Researcher: The target is a glyoxalase from Chryseobacterium, possibly just one domain: MLNKTDLRENLSIPASDDTGPIEVFQNQILRPVLKLQNEIFLMLFQDYAGSKIPDFNSLTTDKKINFIEQSLRKDHALRNIFIGMTIGMFTADEMKTYIPDKNVFNKRIITMLTERLKSQMKLM

The starting binder is a nanobody, numbered sequentially rather than by an antibody scheme: QVQLQESGGGLVQPGGSLRLSCAASGDTFRLRAMGWYRQSPGKQRELVATIWVHSPTAHVYSVKGRFTISRENAKNAWYLQMNSLKPEDTGVYYCHALLYGSRHSWGQGTQVTVSS

This is the structural model for those sequences.
Amino acid sequence: MLNKTDLRENLSIPASDDTGPIEVFQNQILRPVLKLQNEIFLMLFQDYAGSKIPDFNSLTTDKKINFIEQSLRKDHALRNIFIGMTIGMFTADEMKTYIPDKNVFNKRIITMLTERLKSQMKLM
Amino acid sequence: QVQLQESGGGLVQPGGSLRLSCAASGDTFRLRAMGWYRQSPGKQRELVATIWVHSPTAHVYSVKGRFTISRENAKNAWYLQMNSLKPEDTGVYYCHALLYGSRHSWGQGTQVTVSS
Repeated sequence: MLNKTDLRENLSIPASDDTGPIEVFQNQILRPVLKLQNEIFLMLFQDYAGSKIPDFNSLTTDKKINFIEQSLRKDHALRNIFIGMTIGMFTADEMKTYIPDKNVFNKRIITMLTERLKSQMKLM
Repeated sequence: QVQLQESGGGLVQPGGSLRLSCAASGDTFRLRAMGWYRQSPGKQRELVATIWVHSPTAHVYSVKGRFTISRENAKNAWYLQMNSLKPEDTGVYYCHALLYGSRHSWGQGTQVTVSS
């Protein structure tokens, strides 16, 4: 039987980064899921950016960074799509953890995804 | 408001075992996750183990699986089983709860000393 967790890469994250339960969920669940979905996050963001700025890939690094940050801060439709793509890969047990604290975890997802997009601007 | 009370610490020889217990009282419906931290002299408090209230998922940060966390939700209690204890495990162990709204509650700490 195929298990969603079998799709995820084992990451070598230092135990010292797990300073509390929220950080544990972030590092043990969110990071592997965001990495699993990375290619399609990039493809969707590149399409989104192209529709807003015709020559996005020609922007300076600072302008790309600012656009990524502003888009994920202000565009709620984009945020909801990316959150859905992330939590859709959760197991039922992980969803039980997520649901009672959606606002906390959604903020973590968007912050982590924003940093992930910024670190991979070359691929866009 | 959630109050936490630890028990089960003490002096033990290397290779021995201890079982720490924590009981929560008050607004226990606010519990989201529960766990154990430890603090060795001169060091920062570090996470030892945590488990979520509504999920079987547990995380343990001990070498080679010497520690196990478990919970009894009906009693609002959780436990740290510490086996094959070593002198480096010496420290003050605190039970911890994560509450709704990202708030934290801590026990007063219980001393664990591993020495000959």

Where do they meet?

Modeller: Around the target's helical Pro21, Ile22, Val24 and Thr97, and its loop residues Thr19, Pro100 and Asp101. Every structure and outcome here is computed, and nothing has been measured. Each step alters the incumbent, the best nanobody so far.

Researcher: In CDR3, Leu98 rests against target Pro21 and Ile22, and Ser102 grazes target Val104. Are Leu98Ile and Ser102Phe together likely to harm binding?

Modeller: Yes, predicted binding is far worse, with no reliable placement of the nanobody. Either the altered branching or the added bulk could be responsible.

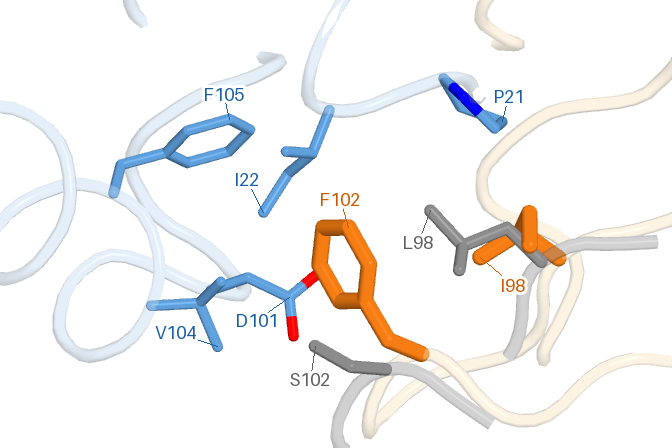
Leu98Ile and Ser102Phe near target Pro21, Ile22 and Val104, with old side chains gray, new ones orange and target residues blue. Only one of the repeated predictions is pictured each time, with dashes for its possible hydrogen bonds; only those that persist from model to model count as bonds in the text.

Researcher: Arg32 in CDR1 hydrogen-bonds to the target's Thr97 backbone, touches its Pro100 and salt-bridges its Asp101. Trp52 in CDR2 lies against target Pro21 and Thr97. Does Arg32Phe with Trp52Gln improve binding?

Modeller: No, it is predicted to be much worse, and no dependable complex emerges. Losing polar bonds and an aromatic surface together leaves the cause unclear.

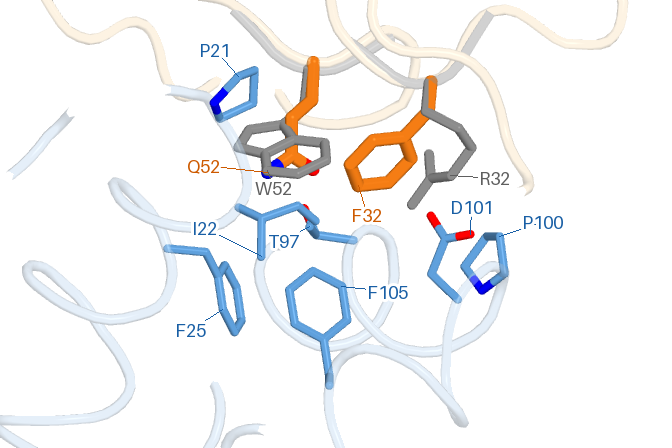
Arg32Phe and Trp52Gln with target Pro21, Thr97, Pro100 and Asp101.

Researcher: Ala33 in CDR1 sits against target Pro21. Would I regret ordering Ala33Tyr?

Modeller: Probably. Expected binding drops sharply, and the docking becomes uncertain. A ring may not fit where a methyl group meets the proline.

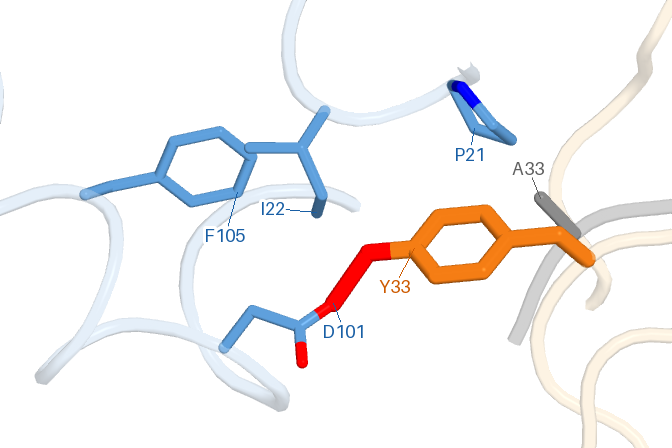
Ala33Tyr beside target Pro21 and Ile22.

Researcher: His96 in CDR3 also contacts target Pro21. Should I worry that His96Val might wreck binding?

Modeller: Yes, predicted binding deteriorates badly, with no clear binding mode. Valine lacks both the flat ring and the polar nitrogens of histidine, and either could matter.

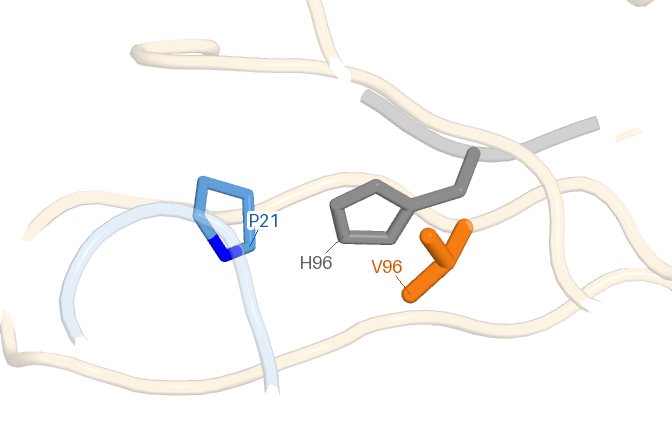
His96Val next to target Pro21.

Researcher: Thr50 in CDR2 only brushes target Pro21 and Val24. Assess whether Thr50Ile damages binding.

Modeller: It does, severely, in the prediction, which settles on no convincing arrangement. Although those neighbours are hydrophobic, there may be no room for a larger side chain.

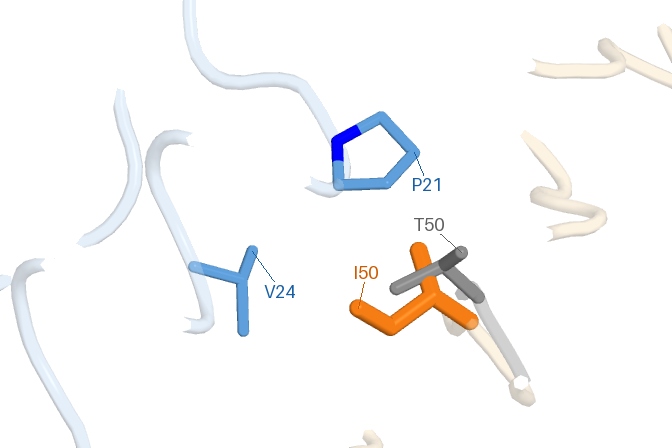
Thr50Ile near target Pro21 and Val24.

Researcher: Arg32 still engages target Thr97, Pro100 and Asp101. Is Arg32Glu likely to be harmful?

Modeller: Yes, likely very harmful, and the modelled placement is unreliable. Swapping the salt bridge for a negative charge facing Asp101 plausibly causes repulsion.

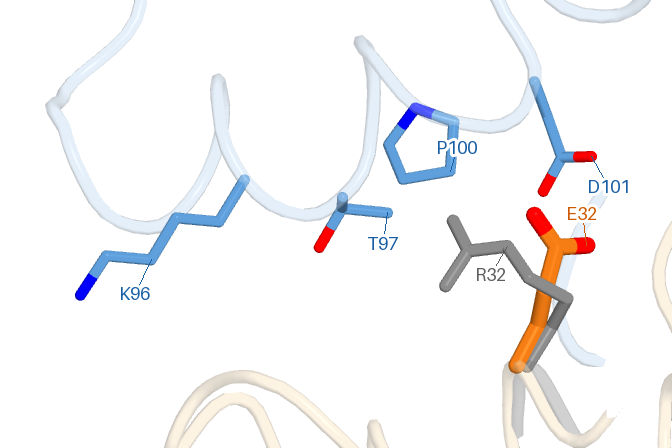
Arg32Glu with target Thr97, Pro100 and Asp101.

Researcher: Tyr100 in CDR3 leans on the target's Pro100. Does Tyr100Gly improve binding?

Modeller: Yes, predicted binding improves, and this becomes the incumbent. Gly100 makes only slight contact with target Asp101, so contacts don't explain the gain. Perhaps a smaller, more flexible residue lets the loop settle better.

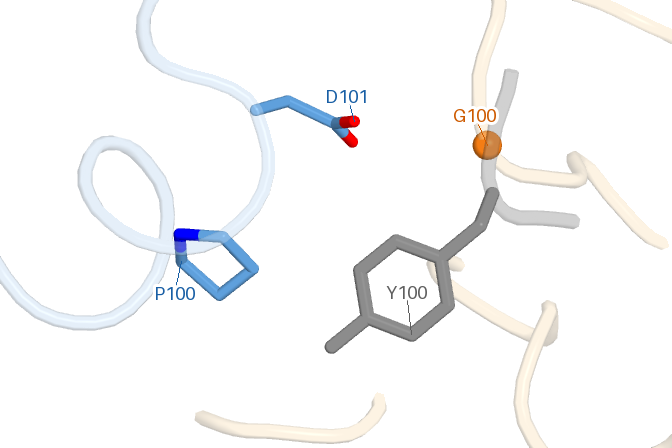
Tyr100Gly beside target Pro100 and Asp101.

Researcher: In CDR2, Ser55 skims target Asp93, Lys96 and Thr97, while Pro56 rests on that Asp93. Would I regret ordering Ser55Val with Pro56Trp?

Modeller: Probably, as computed binding is far poorer. Both new residues merely graze Asp93, though binder Thr50 sits more snugly against target Pro21 and Val24. Hydrophobic groups may suit this charged patch poorly, or the loop may need its proline.

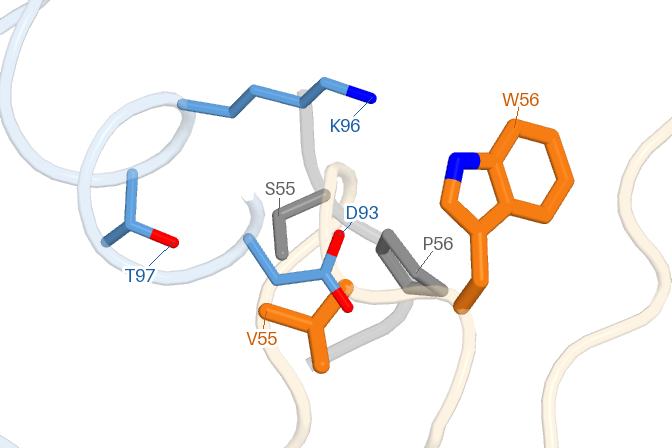
Ser55Val and Pro56Trp near target Asp93, Lys96 and Thr97.

Researcher: In the incumbent, Arg32 touches target Pro100 and pairs with Asp101, and Thr50 brushes target Pro21. Should I be worried about Arg32Met with Thr50Lys?

Modeller: Yes, binding is predicted to worsen greatly, with no trustworthy complex. Methionine cannot form the salt bridge, and lysine brings charge to a hydrophobic spot; either might be enough.

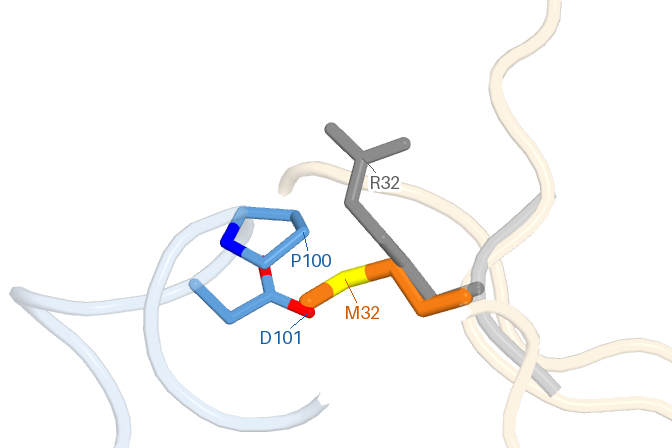
Arg32Met, one of the paired substitutions, with target Pro100 and Asp101.

Researcher: Back to Ala33, against target Pro21. Assess whether Ala33Ile damages binding.

Modeller: It does. The predicted loss is large and the orientation unresolved. With tyrosine also faring poorly, limited space is the likeliest explanation.

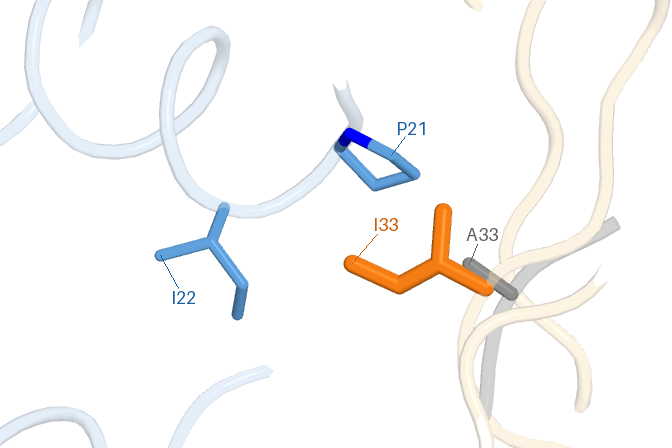
Ala33Ile beside target Pro21 and Ile22.

Researcher: Arg32 meets target Pro100 and Asp101, and Ser55 skims target Asp93, Lys96 and Thr97. Is Arg32Leu with Ser55Thr likely to be harmful?

Modeller: Yes, the predicted harm is substantial. Leu32 keeps both neighbours without the salt bridge, and Thr55 meets target Glu94. Binder Thr50 and Trp52 gain contacts around target Pro21, while binder Tyr61 loses target Asp18. Leaving Asp101 without its polar partner may outweigh the gains, but neither substitution is isolated.

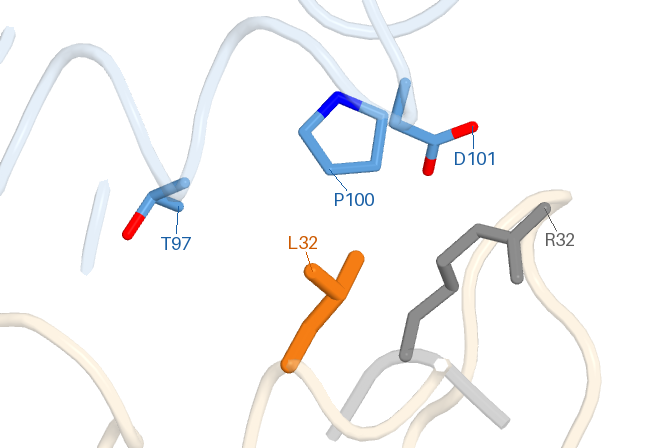
Arg32Leu, one of the paired substitutions, with target Thr97, Pro100 and Asp101.

Researcher: Given Ser55's light contact with target Asp93, Lys96 and Thr97, does Ser55Arg improve binding?

Modeller: No, modelled binding is much worse, and the nanobody finds no definite position. Despite the acidic residues nearby, arginine may be too large or be repelled by Lys96.

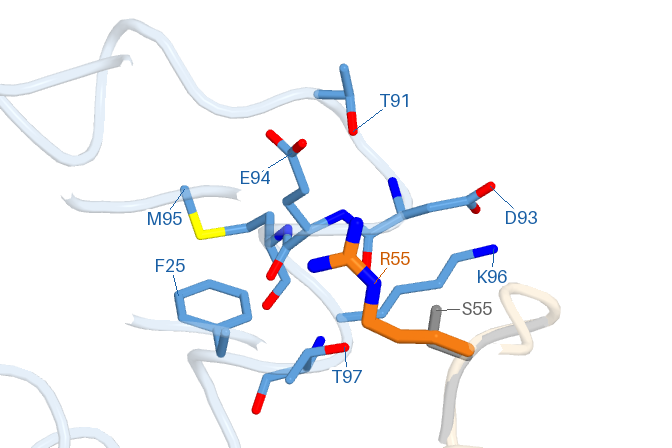
Ser55Arg among target Asp93, Glu94, Lys96 and Thr97.

Researcher: Thr57 in CDR2 grazes target Asp93, and His96 contacts target Pro21. Would I regret ordering Thr57Ser with His96Phe?

Modeller: Probably; expected binding falls steeply. Phe96 still meets Pro21, but Ser57 has no consistent partner. In the binder's framework, Leu47 gains target Thr19 and Tyr61 loses target Asp18. These shifts don't readily explain so large a drop, though histidine's polarity may matter, as with valine.

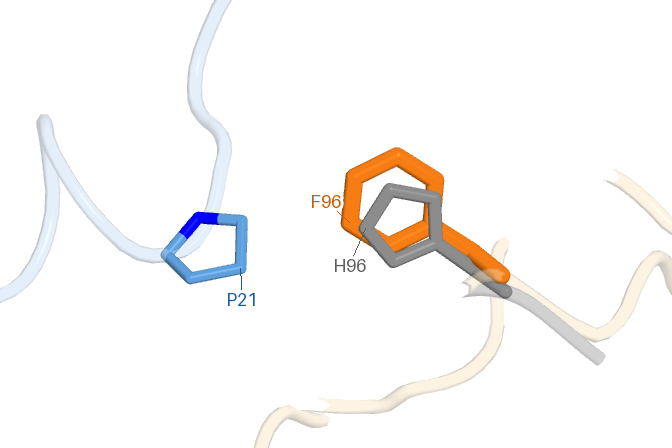
His96Phe, one of the paired substitutions, next to target Pro21.

Researcher: Arg32 touches target Pro100 and salt-bridges Asp101, while Trp52 contacts target Pro21, Thr97 and Phe105. Should I worry that Arg32Asn with Trp52Phe might wreck binding?

Modeller: No, the pair is predicted to enhance it, and joins Gly100 in the new incumbent. Asn32 hydrogen-bonds to the target's Thr97 backbone and Asp101, and touches Pro100. Phe52 nestles among target Pro21, Val24, Phe25 and Thr97.

Elsewhere, binder Gly101 forms a backbone-to-backbone hydrogen bond with target Pro100, Leu98 reaches target Asp101, and Leu47 meets target Thr19, while Pro56 leaves target Asp93. Smaller side chains that stay polar and aromatic, respectively, may allow a closer fit, though neither can be credited separately.

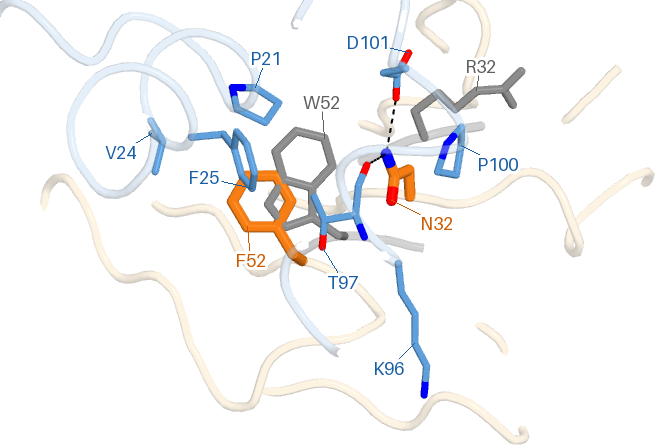
Arg32Asn and Trp52Phe with target Pro21, Val24, Phe25, Thr97, Pro100 and Asp101.

Researcher: Leu98 now touches target Pro21, Ile22 and Asp101. Assess whether Leu98Ile alone damages binding.

Modeller: It does, and the computed loss is large. Ile98 keeps Pro21 and Ile22 but loses Asp101, which gains a hydrogen bond from binder Ser102. The two amino acids are isomers, so shape probably matters: branching nearer the backbone may spoil the fit.

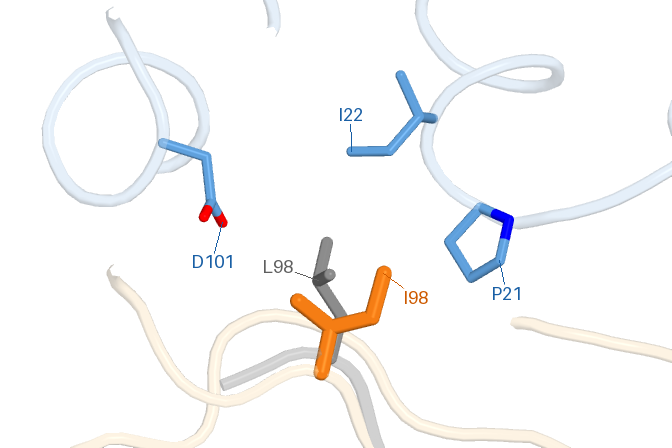
Leu98Ile near target Pro21, Ile22 and Asp101.

Researcher: Phe52 sits among target Pro21, Val24, Phe25 and Thr97, and His54 in CDR2 rests against target Lys96. Is Phe52His with His54Trp likely to be harmful?

Modeller: Yes, predicted binding is far weaker, with no credible docking. Histidine may be too polar for that largely hydrophobic patch, or tryptophan too bulky at position 54.

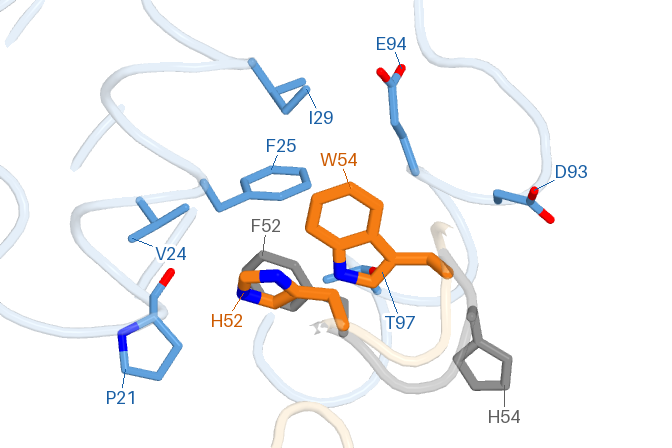
Phe52His and His54Trp near target Pro21, Val24, Phe25 and Thr97.

Researcher: Which design is best overall?

Modeller: The one carrying Arg32Asn, Trp52Phe and Tyr100Gly. Its interface is confidently modelled, and its predicted binding is far better than the start's.

Its sequence is: QVQLQESGGGLVQPGGSLRLSCAASGDTFRLNAMGWYRQSPGKQRELVATIFVHSPTAHVYSVKGRFTISRENAKNAWYLQMNSLKPEDTGVYYCHALLGGSRHSWGQGTQVTVSS

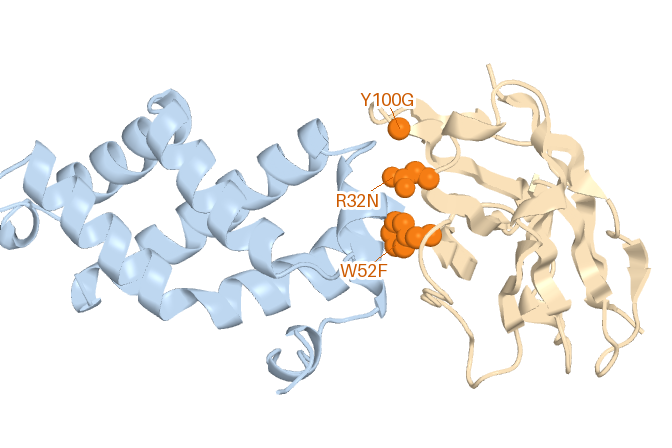
The whole final complex, with the target pale blue, the binder pale orange and side chains that differ from the start as orange spheres.

Researcher: What does this target want from a binder?

Modeller: The predictions favor a close fit around target Pro21, with a small Ala33, His96, leucine at 98, and a hydrophobic aromatic such as Phe52 reaching target Val24 and Phe25. At binder position 32 they favor a hydrogen-bond donor for the target's Thr97 backbone and Asp101; with Phe52 present, neutral asparagine serves. Glycine is preferred to tyrosine at binder position 100, and the neighbouring CDR3 backbone bonds to target Pro100 and Asp101. Framework Tyr37, Leu47 and Tyr61 cover the target's Ala15 to Gly20 stretch, though their substitution is untested.

They argue against extra bulk at binder positions 33, 50 and 55, valine at 96, isoleucine at 98, and negative charge at 32. Hydrophobic residues at 32 and polar ones at 52 also look unfavorable, but that evidence comes only from paired substitutions.